Biochemist: The target is a DUF302 domain-containing protein from unclassified Actinomycetota.

Target sequence: MRMGELSVILDQPLEKAEASVRHALKEQGFGVLTEIDVAQVFKDKLDVTRRPLKILGACNPVMANEAISRDIDVALVLPCNVVLDAVSDTQTVVSIADPMTIMPGADLSDLVDQAKKRLAAVVETLAKPGPTVEPGLVD

Starting binder: GSSNDDELLRLARELLRSTQDFDRAQEEFLRLVREQGEDSDEVRRAYRRFQRAIIRFFRSFRRFLRNNDDDDDDDDDDDQ

Predicted structure:
């Protein structure tokens, strides 16, 4: 299930995995700003067929604004990207780029640590089996 | 023109290559996790390689998006 600090395999097809990811991101204060169907890009631009691959661009606006205020070049590497790869009809791998690797500046380390903690919490939430409530028992 | 179309095609090929590298790194990482669990030194090294492949993939992806969607149509007109 969890496969590293920022990666998880879900026993869900892509559409259900995306819904779970969007929910877990929102719980951690991230909004989804962009959505790109990468497999469709390959088909459209190169006539190459690949299994479904989607990127969600996730941003915590309070943290992003603070990071950009300290270093405007941070805008070049935001939003944080979440990859959803439908490795089979029933399984989706979700992976998040480690913010410590993409923003290595010393002046940003506290924000980077906070972002990584929140993104790791997204992965922990996703690592639980299915929804946290049974169907028909939702509040 | 044709030089802009050539650049977009070049970026799409770079994106495809980085996606193929991402696919290989992901597959190796998943295989090792299944075989050895998440605490092996080999799995930790594979995870770091996979994270580097993710970063390269996102970098290629952003370059492609800038040239396909938004090449900053604001900067040329405002200051001149």
């Amino acid at each position: 299930m969890r496969m590293g600090e920022l990666s998880v395999i879900l026993d869900q097809p892509l559409e259900k995995a995306e819904a779970s990811v969007r929910h877990a991101l929102k719980e951690q204060g991230f909004g989804v700003l962009t959505e790109i169907d990468v497999a469709q890009v390959f088909k459209d631009k190169l006539d190459v067929t690949r299994r479904p691959l989607k990127i969600l661009g996730a941003c915590n606006p309070v943290m992003a604004n603070e990071a950009i205020s300290r270093d405007i070049d941070v805008a070049l590497v935001l939003p944080c990207n979440v990859v959803l790869d439908a490795v089979s009809d029933t399984q989706t791998v979700v992976s998040i780029a480690d913010p410590m690797t993409i923003m290595p500046g010393a002046d940003l380390s506290d924000l980077v640590d906070q972002a990584k903690k929140r993104l790791a919490a997204v992965v922990e939430t996703l690592a639980k089996p299915g929804p946290t409530v049974e169907p028909g028992l939702v509040d | 023109g044709s030089s802009n179309d050539d650049e977009l095609l070049r970026l799409a090929r770079e994106l495809l290559r980085s996606t193929q590298d991402f696919d290989r790194a992901q597959e190796e990482f998943l295989r090792l996790v299944r075989e050895q669990g998440e605490d092996s030194d080999e799995v930790r090294r594979a995870y770091r390689r996979f994270q580097r492949a993710i970063i390269r993939f996102f970098r290629s992806f952003r370059r492609f998006l800038r040239n396909n969607d938004d090449d900053d149509d604001d900067d040329d007109d405002d200051d001149q």

Structural biologist: All the structures and binding effects discussed here are computed predictions, not measurements.

Biochemist: In the binder's first helix, Arg34 only grazes target Ile9 and Gln91. Following R34K, how does binding compare with the starting design?

Structural biologist: It is predicted to be comparable. Lysine makes no lasting contact, suggesting that this position contributes little. The starting design remains the running best.

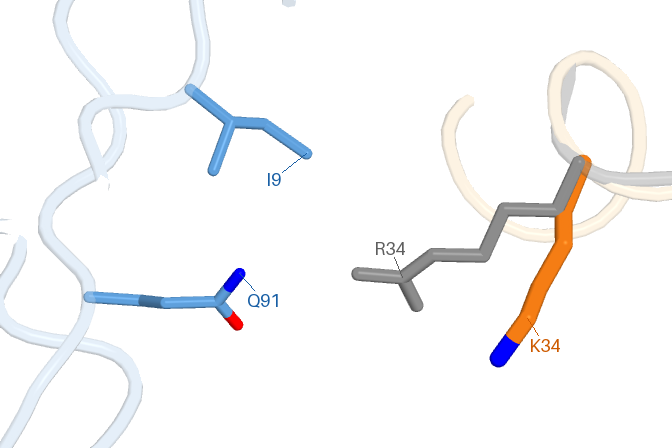
R34K near target Ile9 and Gln91, with the old side chain gray, the new one orange and target residues blue. Here and below, any dashes link polar atoms that lie close in one sampled model; the description keeps to bonds found in a majority of the models.

Biochemist: Phe58, in the binder's second helix, rests against target Ile55, Asn81, Val83 and Ala97. How does F58H change affinity?

Structural biologist: The model leaves it about unchanged, so Phe58 stays. Histidine touches target Ile55 and hydrogen-bonds to Asn81, while binder Phe61 gains target Val38 and Phe42. Those gains may offset the packing lost here and elsewhere.

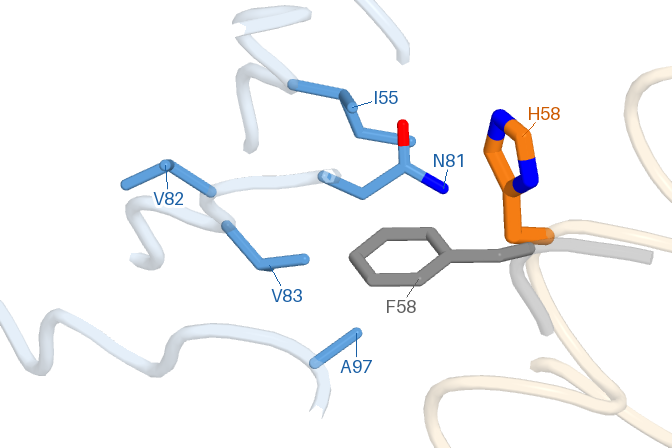
F58H with target Ile55, Asn81, Val83 and Ala97.

Biochemist: Binder Phe22 touches target Val83, binder Gln51 hydrogen-bonds to the target backbone at Ile96 and Asp98, and binder Ile54 meets target Ala97. Briefly: F22E/Q51K/I54K and binding?

Structural biologist: Predicted to impair it severely, with no reliable docked structure. Putting charges against nonpolar surface probably costs hydration without compensation, though no single substitution can be blamed.

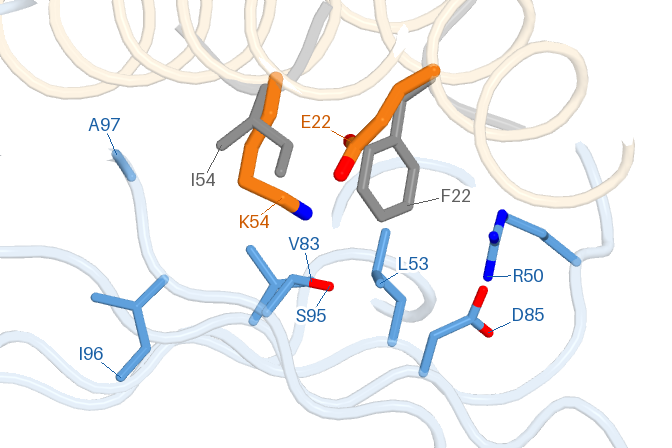
F22E and I54K, laid onto the earlier design's pose, near target Val83 and Ala97.

Biochemist: Late in the second helix, binder Leu65 contacts target Ile36. With L65Y, is binding tightened or loosened?

Structural biologist: Seemingly neither, in the model. Tyrosine meets the same Ile36, so the larger ring apparently fits without adding anything. Leu65 stays.

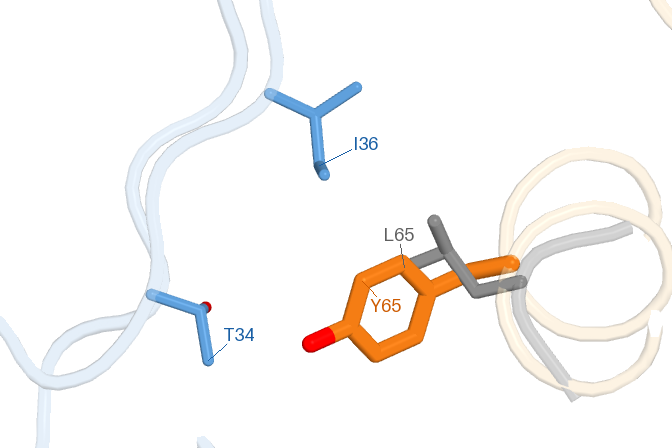
L65Y beside target Thr34 and Ile36.

Biochemist: Binder Leu9 brushes target Lys45 and Leu46, binder Phe50 lies on target Ser95, and binder Phe57 meets target Val38, Leu53, Ile55 and Val83. Is L9Y/F50L/F57Y a weaker or stronger partner?

Structural biologist: Weaker, by prediction, and its placement is uncertain. Burying the hydroxyl of Tyr57 among nonpolar side chains could be costly, but the other substitutions may also matter.

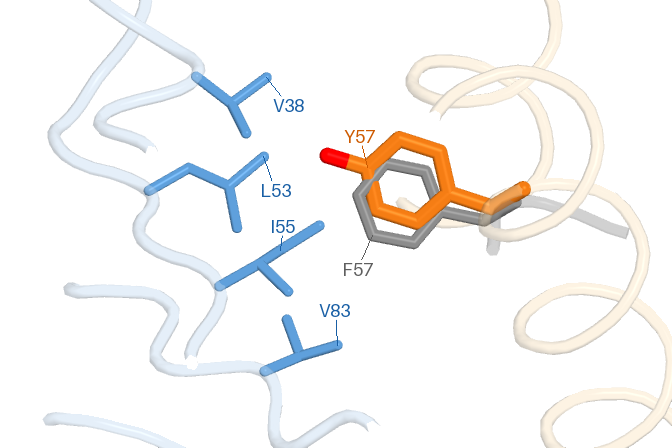
F57Y among target Val38, Leu53, Ile55 and Val83.

Biochemist: Binder Arg62 lies against target Val77 and Leu78, hydrogen-bonding to their backbone and that of Pro79. Is R62K favourable or unfavourable?

Structural biologist: Neither; the prediction looks neutral. Lysine bonds to the target backbone at Leu76 and Leu78, while binder Phe58 loses target Val83 and Ala97. The exact bonding pattern seems unimportant, and the running best is unchanged.

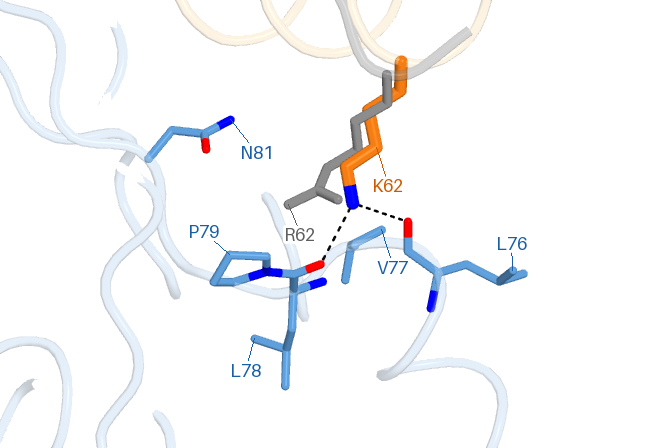
R62K along the target's Leu76 to Pro79 stretch.

Biochemist: Back in the first helix, binder Leu15 sits against target Phe42. Following L15Y, how does the binder compare with the running best?

Structural biologist: It is predicted to bind far worse, and no convincing complex emerges. With just one substitution, this points to position 15 itself, which probably cannot accommodate tyrosine's bulk or its hydroxyl.

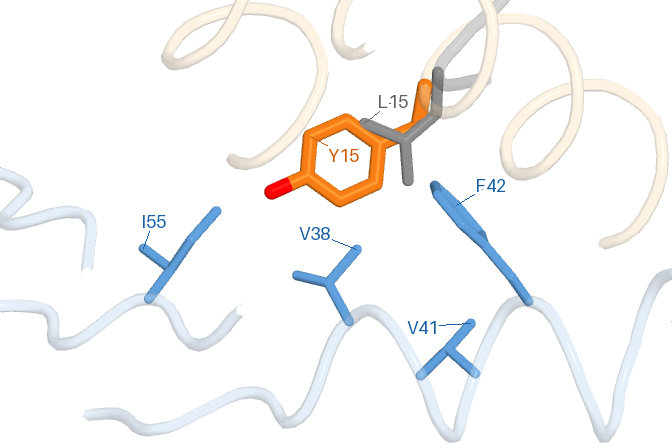
L15Y near target Val38, Val41, Phe42 and Ile55.

Biochemist: Return to binder Arg62 and its bonds to the target backbone. How does R62L change affinity?

Structural biologist: Computed affinity stays about level. Leucine holds no steady contact, and packing elsewhere shifts in both directions. Together with the lysine variant, this suggests that those hydrogen bonds are dispensable, perhaps because water can replace them. Arg62 is kept.

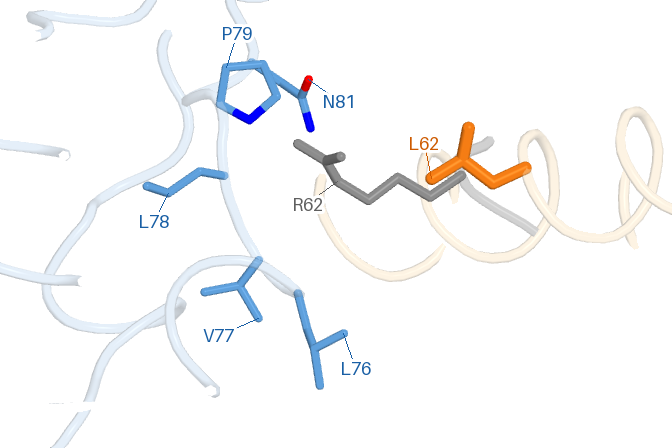
R62L with target Val77, Leu78, Pro79 and Asn81.

Biochemist: Now binder Leu65 again, on target Ile36. Briefly: L65V and binding?

Structural biologist: No predicted effect, although the shorter valine loses steady contact. Since both larger and smaller residues are tolerated, this position probably carries little weight. The starting design stands.

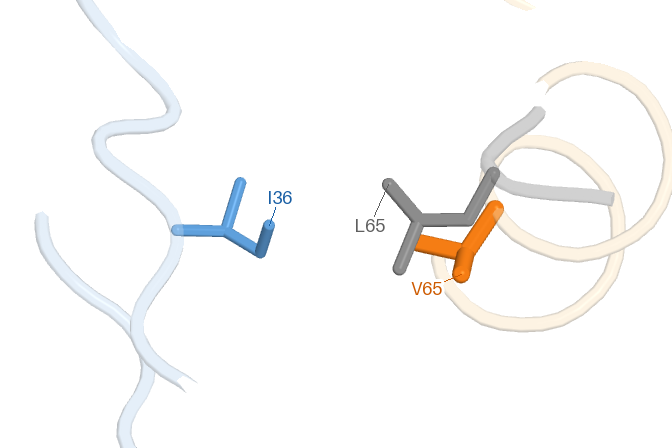
L65V near target Ile36.

Biochemist: Binder Arg13 skims target Leu46, binder Leu16 touches target Phe42, Leu46 and Val48, and binder Phe57 covers the target's Val38, Leu53, Ile55 and Val83 patch. With R13A/L16F/F57I, is binding tightened or loosened?

Structural biologist: Neither, the model suggests, so none is adopted. Ala13 has no stable contact, Phe16 keeps target Phe42 and Leu46, and Ile57 keeps only target Ile55. Remaining hydrophobic may be enough at 16 and 57, although the substitutions could be offsetting each other.

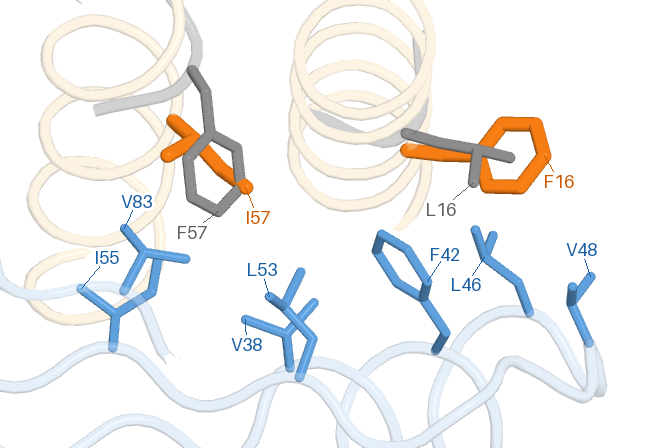
F57I and L16F with target Phe42, Leu46, Leu53 and Ile55.

Biochemist: Binder Thr19 contacts target Phe42 and Arg50, binder Phe22 meets target Val83, and binder Phe58 lies between target Ile55, Asn81, Val83 and Ala97. Is T19I/F22I/F58N a weaker or stronger partner?

Structural biologist: Far weaker, it appears from the prediction, which finds no dependable binding arrangement. Losing both aromatic rings around target Val83 might undermine the packing, but the substitutions cannot be separated.

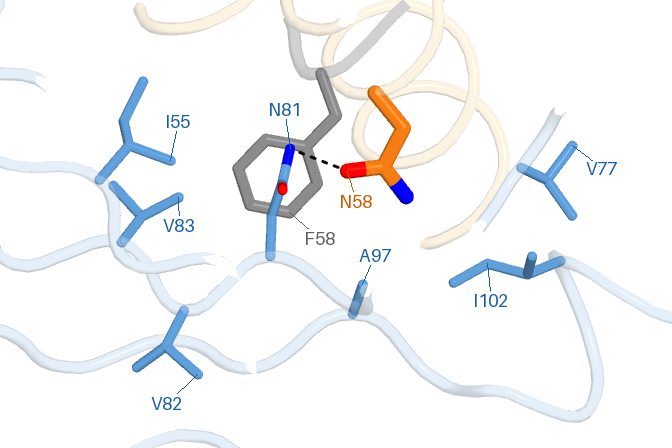
F58N with target Ile55, Asn81, Val83 and Ala97.

Biochemist: Take binder Phe58 alone, with those same neighbours. Is F58I favourable or unfavourable?

Structural biologist: Strongly favourable in the prediction, making this the running best. Isoleucine touches only target Asn81, while binder Phe61 gains target Val38, Val41 and Phe42, and the first helix sheds some contacts. A compact hydrophobic side chain may let the second helix seat better. Histidine produced similar shifts without benefit, however, so contacts do not fully explain the gain.

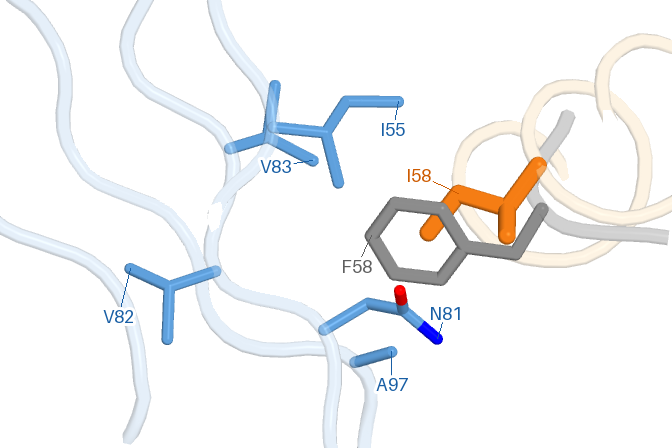
F58I with target Ile55, Asn81, Val83 and Ala97.

Biochemist: Binder Gln51 touches target Asp98 and hydrogen-bonds to the backbone there and at Ile96. Following Q51Y, how does binding compare with the running best, which carries F58I?

Structural biologist: The computed binding is much worse, even though tyrosine keeps those contacts. Binder Phe22 loses target Val83 and binder Phe50 loses target Ser95, while binder Leu16 regains target Val48. The ring may nudge neighbouring packing out of place, so Gln51 stays.

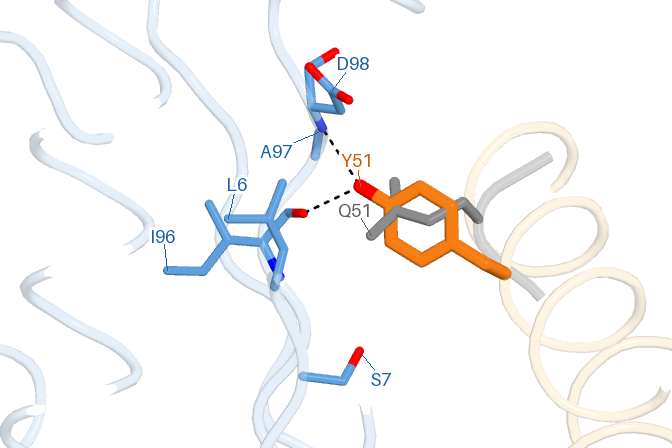
Q51Y beside target Ile96, Ala97 and Asp98.

Biochemist: Binder Tyr47 lies on target Gly4 and bonds to the backbone of target Leu6. Binder Ile55 touches target Thr101 and Ile102, and binder Phe61 meets target Ile36, Val38, Val41 and Phe42. How does Y47D/I55W/F61L change affinity?

Structural biologist: It raises predicted affinity, and all three join F58I in the running best. Asp47 hardly reaches the target, and Leu61 retains only target Ile36. Trp55 spans target Ala97, Asp98, Thr101 and Ile102, hydrogen-bonding to the Asp98 backbone. Its broad ring and NH donor plausibly suit that surface, but no variant isolates its contribution.

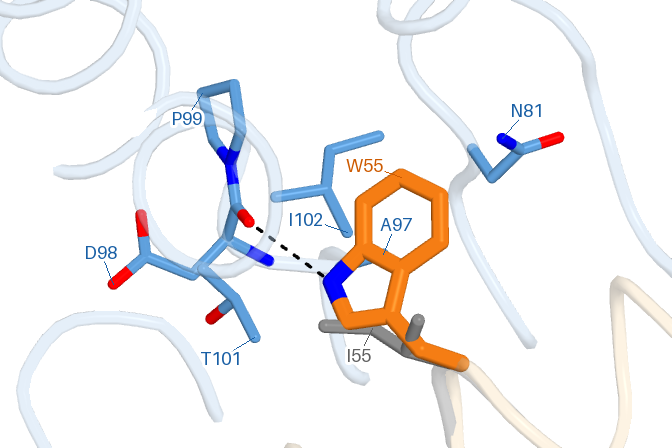
I55W with target Ala97, Asp98, Thr101 and Ile102.

Biochemist: Binder Leu16 now touches target Phe42 and Leu46, binder Trp55 has the contacts just described, and binder Phe64 meets target Val41, Lys45 and Leu46. Briefly: L16F/W55R/F64A and binding?

Structural biologist: A large predicted impairment, so none is kept. Phe16 holds only target Leu46, Arg55 merely grazes target Thr101, and Ala64 is left with a backbone hydrogen bond to target Lys45. Lost hydrophobic coverage is the likely cause. L16F was tolerated in another combination, which casts more suspicion on the other two.

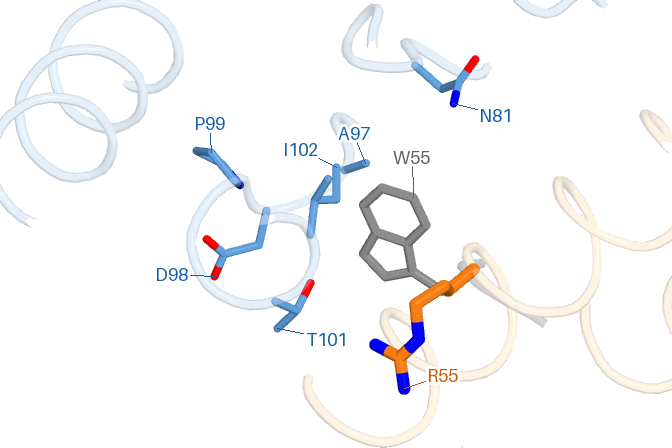
W55R with target Ala97, Asp98, Thr101 and Ile102.

Biochemist: Glu38, in the binder's loop, forms a salt bridge with target Arg2. Binder Ile54 touches target Ala97, and Trp55 covers the target's Ala97, Asp98, Thr101 and Ile102. With E38K/I54M/W55I, is binding tightened or loosened?

Structural biologist: Seemingly neither, as modelled. Lys38 still touches target Arg2, without the salt bridge. Met54 reaches target Val83, Ser95 and Ala97, while binder Ile55 keeps only target Thr101 and Ile102. Methionine's reach may compensate, or the tryptophan and salt bridge may matter less than they appear to. The running best is unchanged.

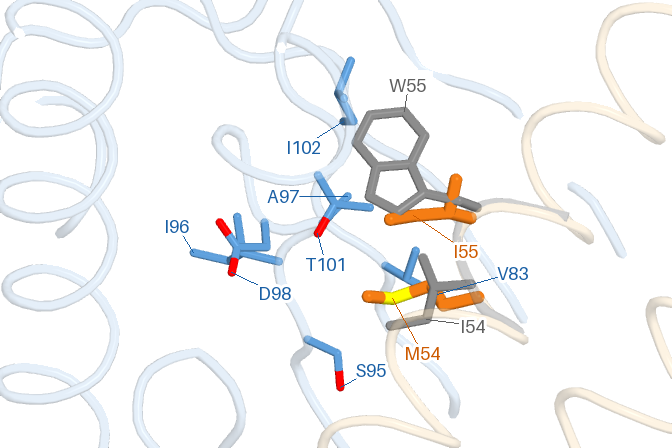
W55I and I54M with target Val83, Ser95, Ala97, Thr101 and Ile102.

Biochemist: Which design comes out best overall?

Structural biologist: The one carrying Y47D/I55W/F58I/F61L. It is predicted to bind far better than the starting design, with a confidently modelled interface.

Final binder: GSSNDDELLRLARELLRSTQDFDRAQEEFLRLVREQGEDSDEVRRADRRFQRAIWRFIRSLRRFLRNNDDDDDDDDDDDQ

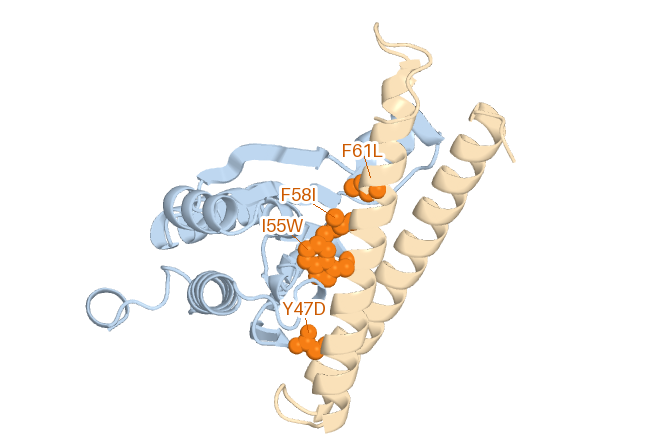
The whole final complex, with the target pale blue, the binder pale orange and side chains that differ from the start as orange spheres.

Biochemist: What does this target want from a binder?

Structural biologist: The predictions favour a largely hydrophobic face across both helices. In the first, binder Leu15 and Leu16 cover target Phe42, and binder Phe22 meets target Leu53 and Val83. In the second, they favour nonpolar residues at 54 and 57, tryptophan or isoleucine at 55, and probably a large hydrophobe at 64 against the target's Val41 to Leu46 helix. Isoleucine at 58 is the best-supported gain, despite touching less than phenylalanine.

Among polar residues, they favour keeping binder Gln51 against the target backbone at Ile96 and Asp98. Binder Asp23 pairs with target Arg50 and Arg51, and binder Gln26 with target Asp85, though neither was varied. Binder positions 34, 62 and 65 look tolerant.

The predictions argue against tyrosine at binder positions 15 and 51. Less certainly, because the substitutions came in groups, they disfavour charges at 22, 54 and 55, and stripping aromatic rings from 22 and 64.